Side-chain chemistry of a minibinder for an Amycolatopsis tail assembly chaperone

The site on this tail assembly chaperone from Amycolatopsis poses a problem of mixed chemistry. Its helices expose leucine, isoleucine, valine and methionine close to many glutamates, so a binder must cover a nonpolar surface while accommodating the charges around it. All structures and binding changes described here are computational predictions, and none is an experimental observation.

The target sequence is MTNTYSLDSLKADLDKEFAPLKLEVAGEELVLRNLMRVGEKDREAVLGALKAVEALNIDEENTSPEDISVLARHIETILVIVTANGKGQKLADAVNGDVALSMRIVELWVEATQPGEAENSPA

The starting binder, 67 residues with two helices, is DRRRRRRELRRERRALMPELDELIEEDEGGDEEGRRRIRRLMVKAFLLGFKMIRLILEDYFGFDDDD

In silico complex, binder last:
């Protein structure tokens, strides 16, 4: 049997090691990329959002309702950045400021993008 | 210790989300203590998410904070 490698099979292997989060939104599948599959420019944008949140000095023990909106907006920014194929705005439109939804999506995405958590589990 | 910190944050976040879901589903409406508790948990969940993203970036791309 001749060994034949395709770019698609290599991408499939990478998707197993660095799994994305896949969401169905309005009949379309959106792909939130693993951080290892995101380009340098987009990684810098994510870091920028993290630094912006840190500068706010938000503390869960002394919060206001405005804190929730600000945090959710920065989460949405990160999710838009990591969404593949330029579809981030479609995700943002579907979320439409729903804070609880933003929290659930980022929870799922963070679980998918963790390094060292990827066990081979083909079974 | 970065791996241990990630595990601790992951565990804390996973425990938090069901509690928040229960509070939201119960929809206590009008109770200021309930609203404050929900707000606190929501802020905490977001902050943990940001910390996890930061640690993931550091692990992948070698941002070394001196310990």

Each variant is compared with the reference, the best design up to that point, beginning with this one.

The first variant has serine in place of Arg6, a first-helix residue that lies against target Pro115. Predicted binding is essentially unchanged, and the replacement is not kept. Serine only grazes target Gln114, which suggests that the arginine's contact contributes little.

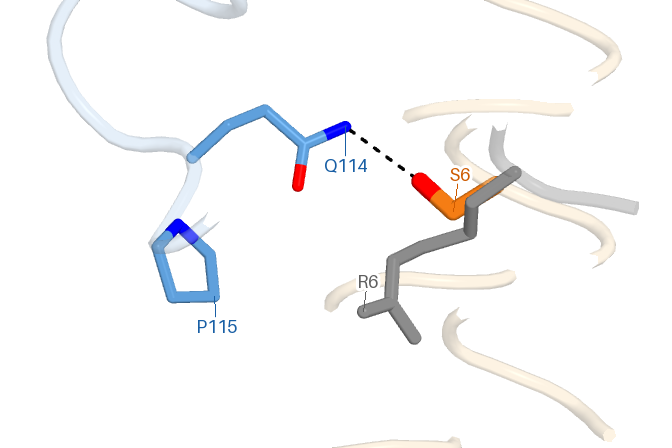
Serine in place of binder Arg6 near target Gln114 and Pro115, with the old side chain gray, the new one orange and target residues blue. Throughout, dashed lines are the polar contacts of just the one model drawn; a bond that most other predictions lack is treated as absent in the text.

Also on the first helix, leucine in place of Arg10 is combined with tryptophan in place of Met17. The arginine forms salt bridges with target Glu111 and Glu117, and the methionine touches target Glu107. The pair is expected to leave affinity about the same and is set aside. Leucine meets target Gln114 and tryptophan covers target Met103 and Arg104, while binder Asp21 loses its salt bridge to Arg104. New packing may offset the lost charge pairs.

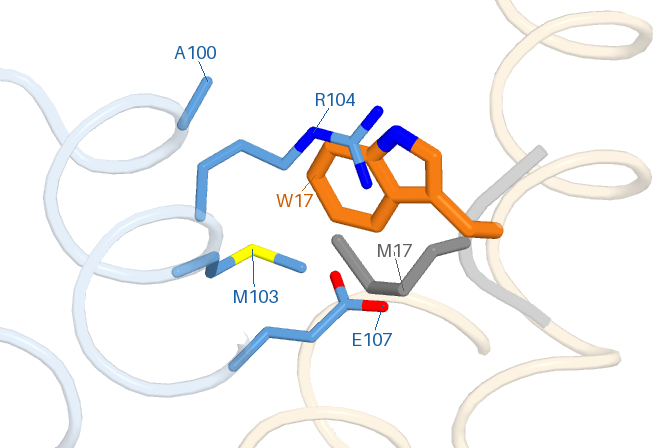
Tryptophan in place of binder Met17, with target Ala100, Met103, Arg104 and Glu107.

Another variant has histidine in place of Arg10, phenylalanine in place of Ile56 and leucine in place of Phe61. Arg10 pairs with the glutamates just described; on the second helix, Ile56 contacts target Leu35, Thr113 and Gln114, and Phe61 contacts target Met36 and Arg43. This is a far poorer predicted binder and is dropped. No reliable bound structure emerges, so a mismatch of shape at positions 56 and 61 is only a conjecture.

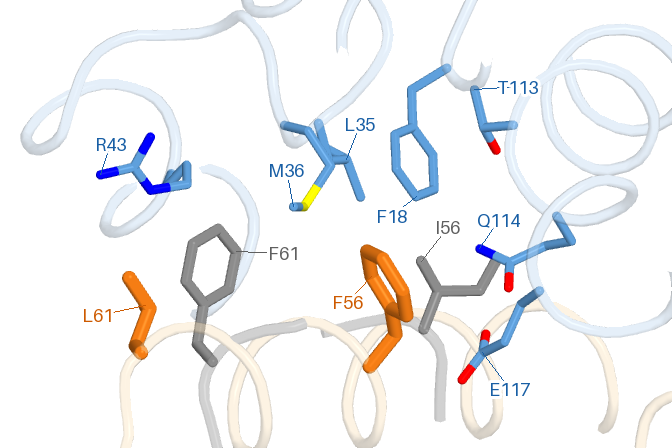
Phenylalanine in place of binder Ile56 and leucine in place of Phe61, with target residues including Leu35, Met36, Arg43 and Thr113.

Leucine in place of Arg40 comes with leucine in place of Met52 and tyrosine in place of Phe63. Arg40 pairs with target Glu61 and touches Glu60, Met52 rests on target Val110 and Gln114, and Phe63, in the tail after the second helix, rests on target Leu47. Predicted binding holds level, and the reference stays. Leu40 touches target Thr63, while Leu52 and Tyr63 retain the Val110 and Leu47 contacts, so the nonpolar packing appears largely preserved.

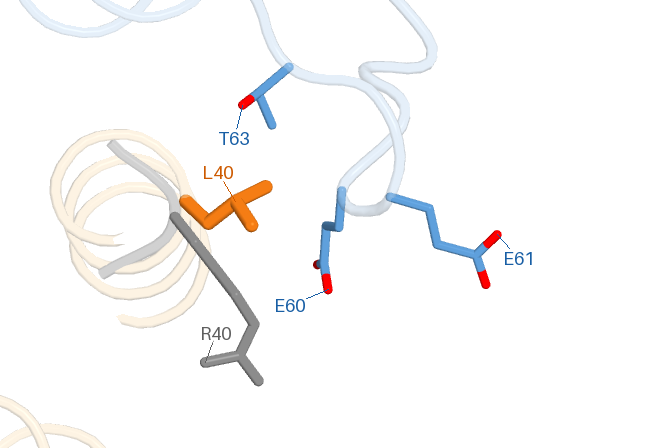
Leucine in place of binder Arg40, with target Glu60, Glu61 and Thr63.

On the second helix, glutamine in place of Met42 accompanies isoleucine in place of Val43 and phenylalanine in place of Leu47. Met42 lies on target Ile68, Val99 and Met103, Val43 on target Glu60, Thr63 and Leu71, and binder Leu47 also on Leu71. The combination is predicted to weaken binding greatly and is discarded. The binder cannot be placed with confidence. A polar amide on a nonpolar patch or crowding around Leu71 could be responsible, but these are not separated.

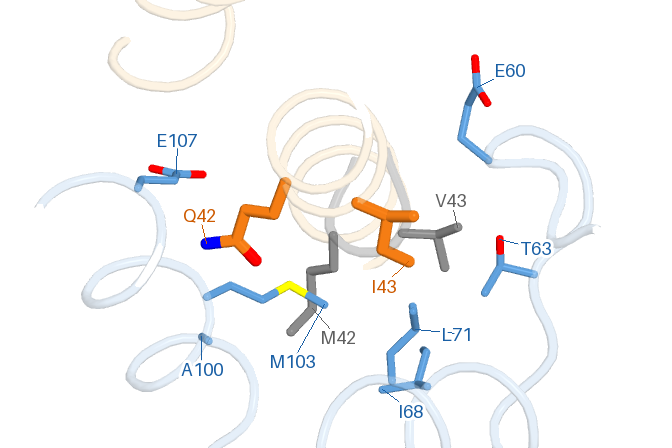
Isoleucine in place of binder Val43 and glutamine in place of Met42, with target residues including Thr63, Ile68, Leu71 and Met103.

Tryptophan in place of Met17, the residue against target Glu107, is then tried alone. No real change in affinity is expected, and methionine stays. The indole covers target Met103 and Arg104 and hydrogen-bonds to Glu107, but binder Leu20 loses Met103, so one contact may simply displace another.

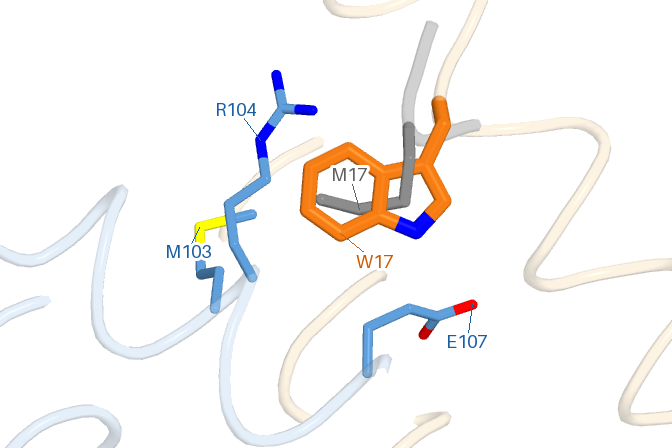
Tryptophan in place of binder Met17, with target Met103, Arg104 and Glu107.

Near the chain ends, serine in place of Asp1 is paired with valine in place of Asp65. Neither aspartate has a lasting contact with the target. The variant is a better predicted binder and becomes the reference, carrying both replacements forward. Ser1 remains free, whereas Val65 settles on target Leu47 and binder Phe61 gains target Leu35. A nonpolar tail residue plausibly suits this leucine better than a carboxylate, though removing negative charge at either end may also help against an acidic target.

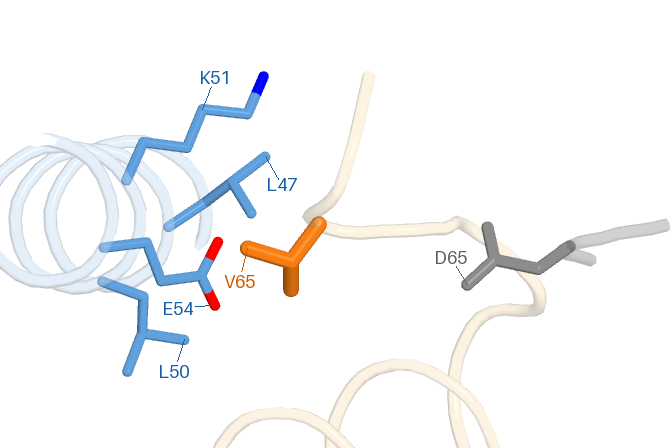
Valine in place of binder Asp65, with the old binder superimposed on the new pose, near target Leu47, Leu50, Lys51 and Glu54.

The next variant has phenylalanine in place of Tyr60, on the second helix. The tyrosine here contacts target Phe18, Leu35, Met36 and Pro115 and hydrogen-bonds to target Asn34 and the Thr113 backbone. Predicted binding is about equal, so the reference is unchanged. Phenylalanine keeps only Met36 and Pro115, suggesting that the hydroxyl's bonds bring little net benefit.

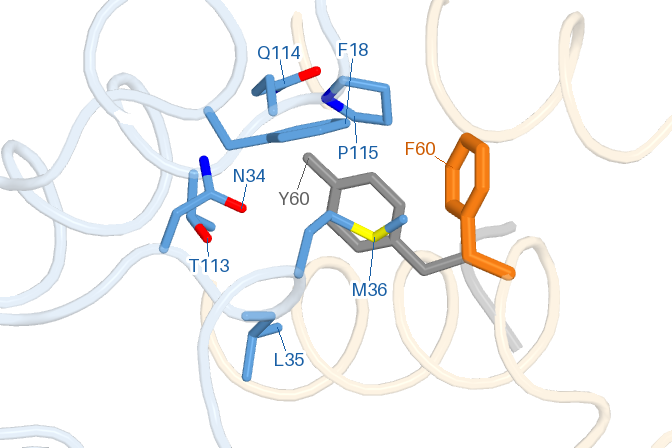
Phenylalanine in place of binder Tyr60, with target residues including Asn34, Met36, Thr113 and Pro115.

Tyrosine in place of Leu20 alters a first-helix contact with target Met103. It is expected to have little effect on affinity and is not adopted at this stage. The ring rests on the same methionine, apparently serving as well as the leucine.

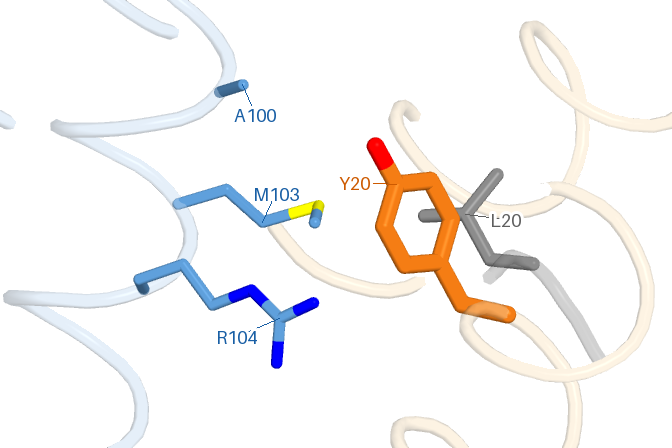
Tyrosine in place of binder Leu20, with target Ala100, Met103 and Arg104.

Tyrosine in place of Phe63, the tail residue on target Leu47, is tested by itself. The result is a comparable predicted binder, and the reference stands. Tyrosine keeps Leu47 and reaches target Arg43, so this edge seems to accept a hydroxyl without rewarding it.

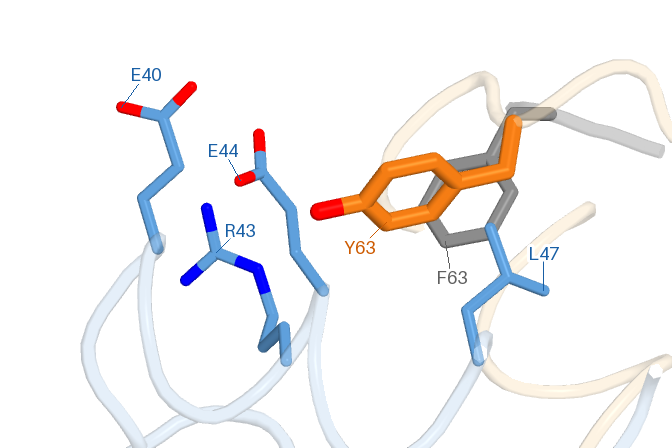
Tyrosine in place of binder Phe63, with target Glu40, Arg43, Glu44 and Leu47.

Leucine in place of Arg13 is combined with glutamine in place of Arg54. Arg13 lies against target Glu107, while Arg54 now only brushes target Leu50 and Glu54. Predicted binding hardly moves, and neither is retained. Leucine still touches Glu107 and glutamine grazes Leu50. Neither arginine forms a steady salt bridge in this reference, which may explain the tolerance.

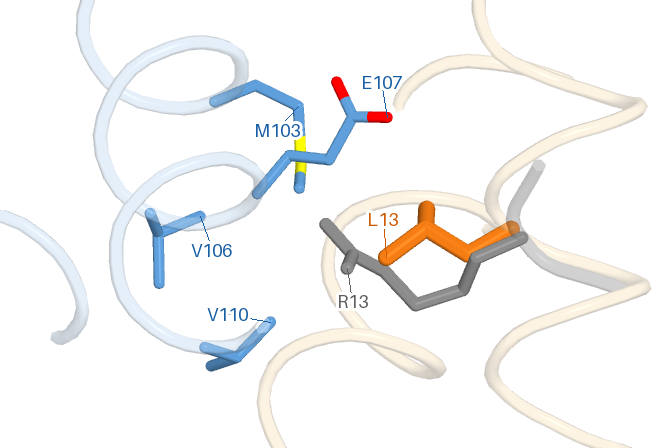
Leucine in place of binder Arg13, with target Met103, Val106, Glu107 and Val110.

A further variant has isoleucine in place of Phe50, valine in place of Leu57 and tryptophan in place of Asp67. On the second helix, Phe50 sits among target Leu50, Val53, Leu71, His74, Ile75 and Ile78, and Leu57 touches target Leu35; the terminal Asp67 skims target Lys51. Affinity is expected to stay similar, and the variant is set aside. The binder shifts, with Ile50 reaching only target Leu50, Val53 and Glu54, Val57 meeting target Leu47, and Trp67 covering target Leu47, Leu50 and Lys51. The tryptophan may compensate for the lost ring, so Phe50 is not shown to be dispensable.

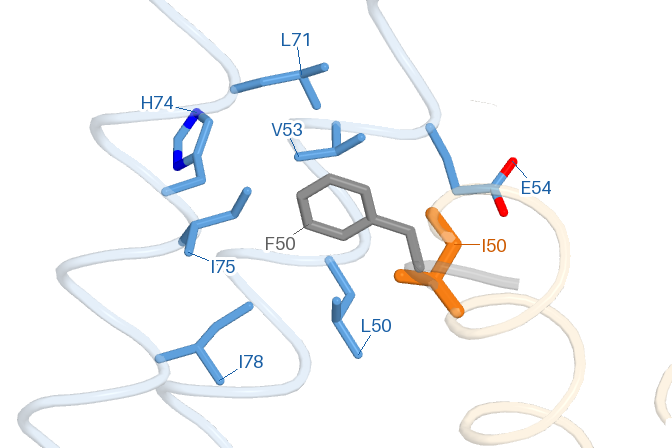
Isoleucine in place of binder Phe50, with target residues including Leu50, Val53, Leu71, Ile75 and Ile78.

Phenylalanine in place of Arg7 comes with histidine in place of Arg39 and serine in place of Asp67. Arg7 and Asp67 scarcely reach target Glu117 and Lys51, respectively, whereas Arg39 hydrogen-bonds to target Thr63 and lies along Ser64, Pro65 and Ile68. The set is neutral for predicted binding and is not kept. Phe7 only skims target Ala118, and Ser67 is free. Histidine preserves the Thr63 bond and Ile68 contact and bonds to the Ser64 backbone, probably filling the arginine's role.

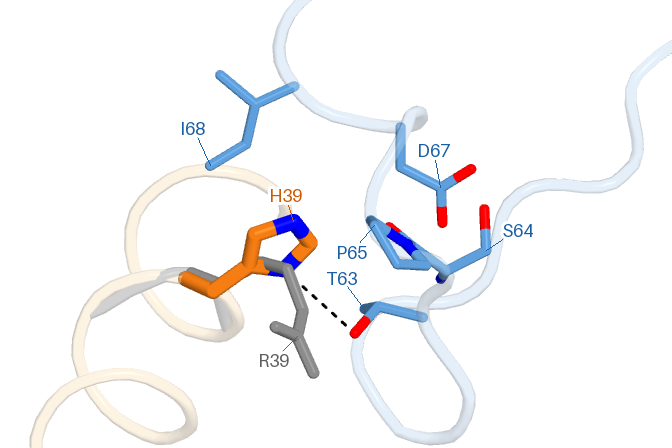
Histidine in place of binder Arg39, with target Thr63, Ser64, Pro65, Asp67 and Ile68.

Glutamate in place of Arg40 reverses a charge that touches target Glu60 and pairs with Glu61. Predicted binding is much as before, and arginine remains. The glutamate makes only glancing contact with this loop. Together with the earlier leucine, this suggests that the salt bridge is worth little, perhaps because water competes for it.

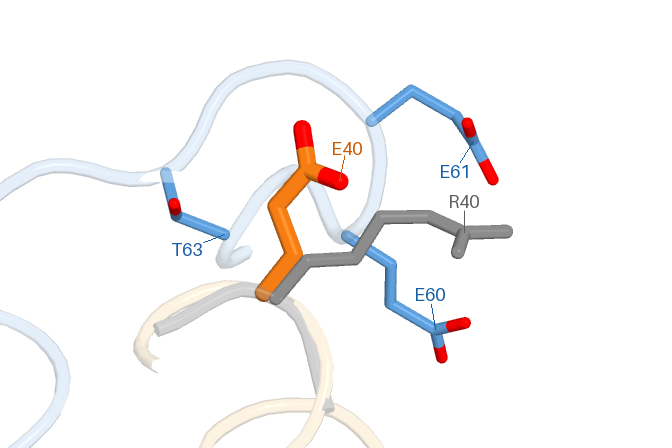
Glutamate in place of binder Arg40, with target Glu60, Glu61 and Thr63.

Tyrosine in place of Leu20 is next combined with histidine in place of Ala45 and methionine in place of Phe63. Leu20 and Ala45 touch target Met103 from different helices, and Phe63 touches target Leu47. Together they are expected to enhance affinity, and all three enter the reference. Tyr20 keeps Met103, His45 spans Met103 and target Glu107, and Met63 extends across target Arg43, Glu44 and Leu47. Since Tyr20 alone was neutral, the wider reach at 45 or 63 is the likelier cause, although neither is isolated.

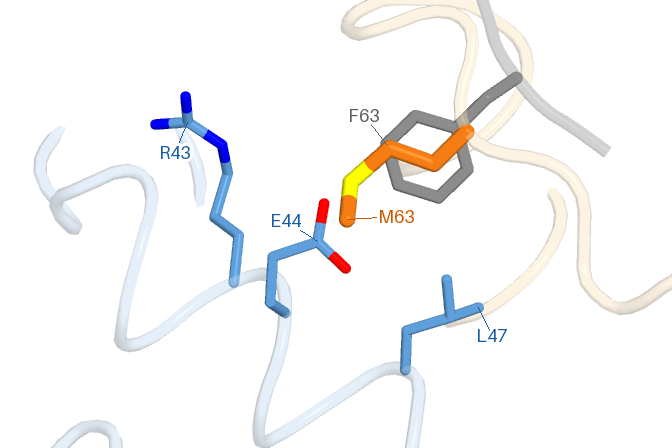
Methionine in place of binder Phe63, with target Arg43, Glu44 and Leu47.

Leucine in place of Phe46 changes a second-helix residue surrounded by target Leu71, Ala72, Ile75, Val99, Met103 and Val106. It is predicted to weaken binding, so phenylalanine stays. Leucine retains Leu71, Ile75 and Met103 but loses the others, and probably underfills the pocket.

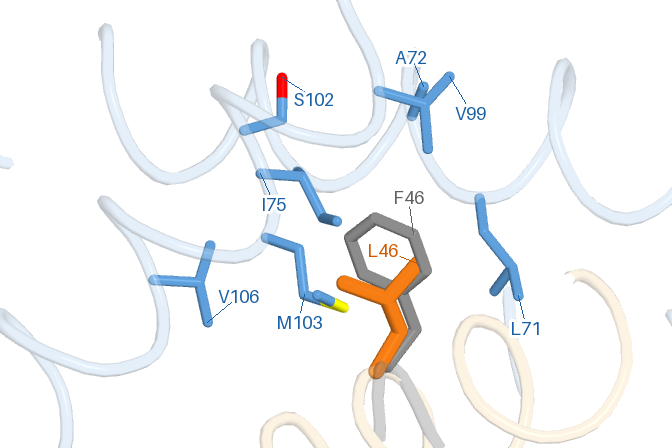
Leucine in place of binder Phe46, with target Leu71, Ala72, Ile75, Val99, Ser102, Met103 and Val106.

Phenylalanine in place of Tyr60 is tried on the current reference, where the tyrosine rests on target Met36 and Pro115 without hydrogen bonds to the target. This variant is a better predicted binder and becomes the reference. The ring keeps both contacts, while binder Phe46 gains target Ser102 and binder Met52 gains target Gln114. Removing an unpaired hydroxyl may lower the cost of burial, whereas in the earlier, neutral trial it also sacrificed hydrogen bonds.

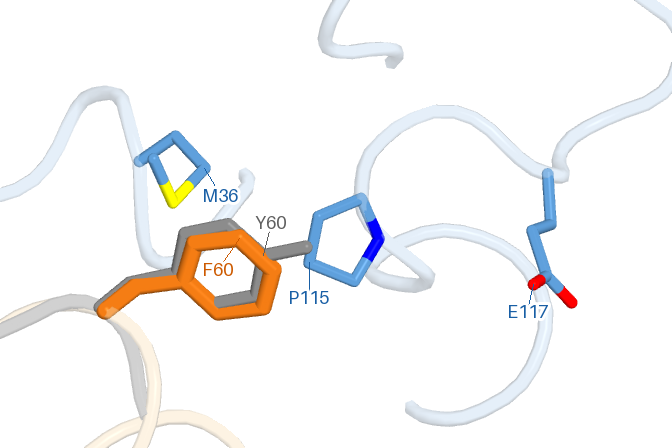
Phenylalanine in place of binder Tyr60, with target Met36, Pro115 and Glu117.

Isoleucine in place of Val43 is combined with lysine in place of His45 and lysine in place of Phe60. Val43 contacts target Glu60, Thr63 and Leu71, His45 touches target Met103 and hydrogen-bonds to Glu107, and Phe60 covers target Met36 and Pro115. The set is expected to reduce affinity sharply and is rejected. Ile43 meets target Thr63, Asp67, Ile68 and Leu71, Lys45 pairs with Glu107, and Lys60 keeps the ring's neighbours, while binder Asp21 loses its salt bridge to target Arg104. A charge on a nonpolar patch at 60 may be costly, but Ile43, also present in an earlier large predicted loss, is equally suspect.

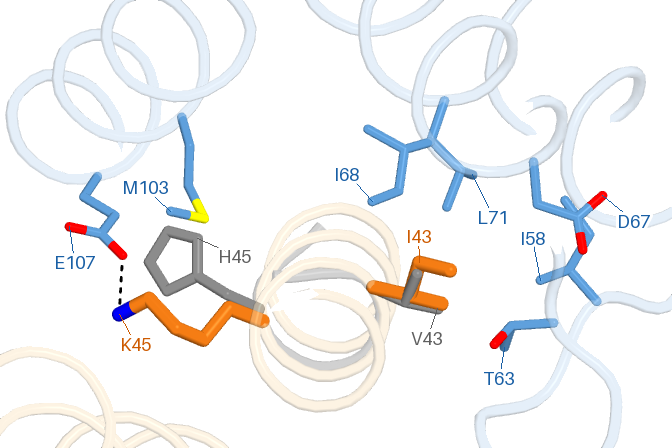
Isoleucine in place of binder Val43 and lysine in place of His45, with target residues including Thr63, Ile68, Leu71, Met103 and Glu107.

The best design overall carries Ser1, Tyr20, His45, Phe60, Met63 and Val65. It is a far better predicted binder than the start, with a confidently modelled interface.

Its sequence is SRRRRRRELRRERRALMPEYDELIEEDEGGDEEGRRRIRRLMVKHFLLGFKMIRLILEDFFGMDVDD

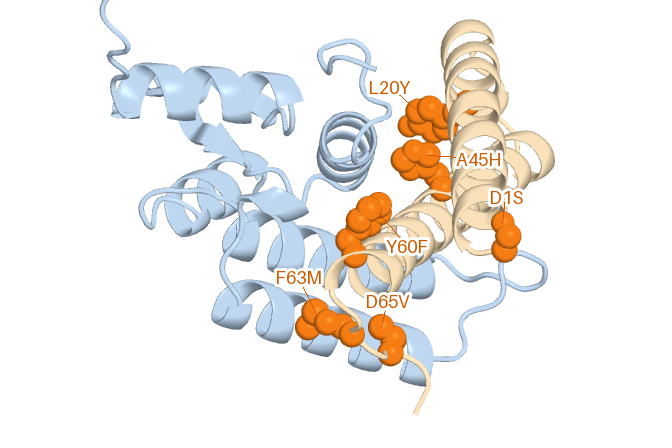
The final complex, with the target pale blue, the binder pale orange and side chains that differ from the start as orange spheres.

The predictions favor a binder whose second helix lays nonpolar side chains along the target. The clearest preferences are phenylalanine at 46, filling the pocket between target Leu71, Ile75 and Val99, and phenylalanine at 60 against target Met36 and Pro115, at least where a tyrosine hydroxyl would go unpaired. Binder Met42, Val43, Phe50, Ile53, Ile56, Leu57 and Phe61 complete this surface, though their individual contributions are unresolved. As parts of combined replacements, the predictions also favor methionine at 63 and valine at 65 over target Leu47, and histidine at 45 beside target Met103 and Glu107.

The polar rim is more permissive: predicted binding tolerates losing the arginines at 6, 10, 13, 39, 40 and 54 in the variants described, and gains nothing from tryptophan at 17. The predictions argue against shrinking Phe46 to leucine. Less certainly, since these occur only in combinations, they argue against glutamine at 42, lysine at 45 or 60, larger side chains at 43, 47 and 56, and leucine at 61.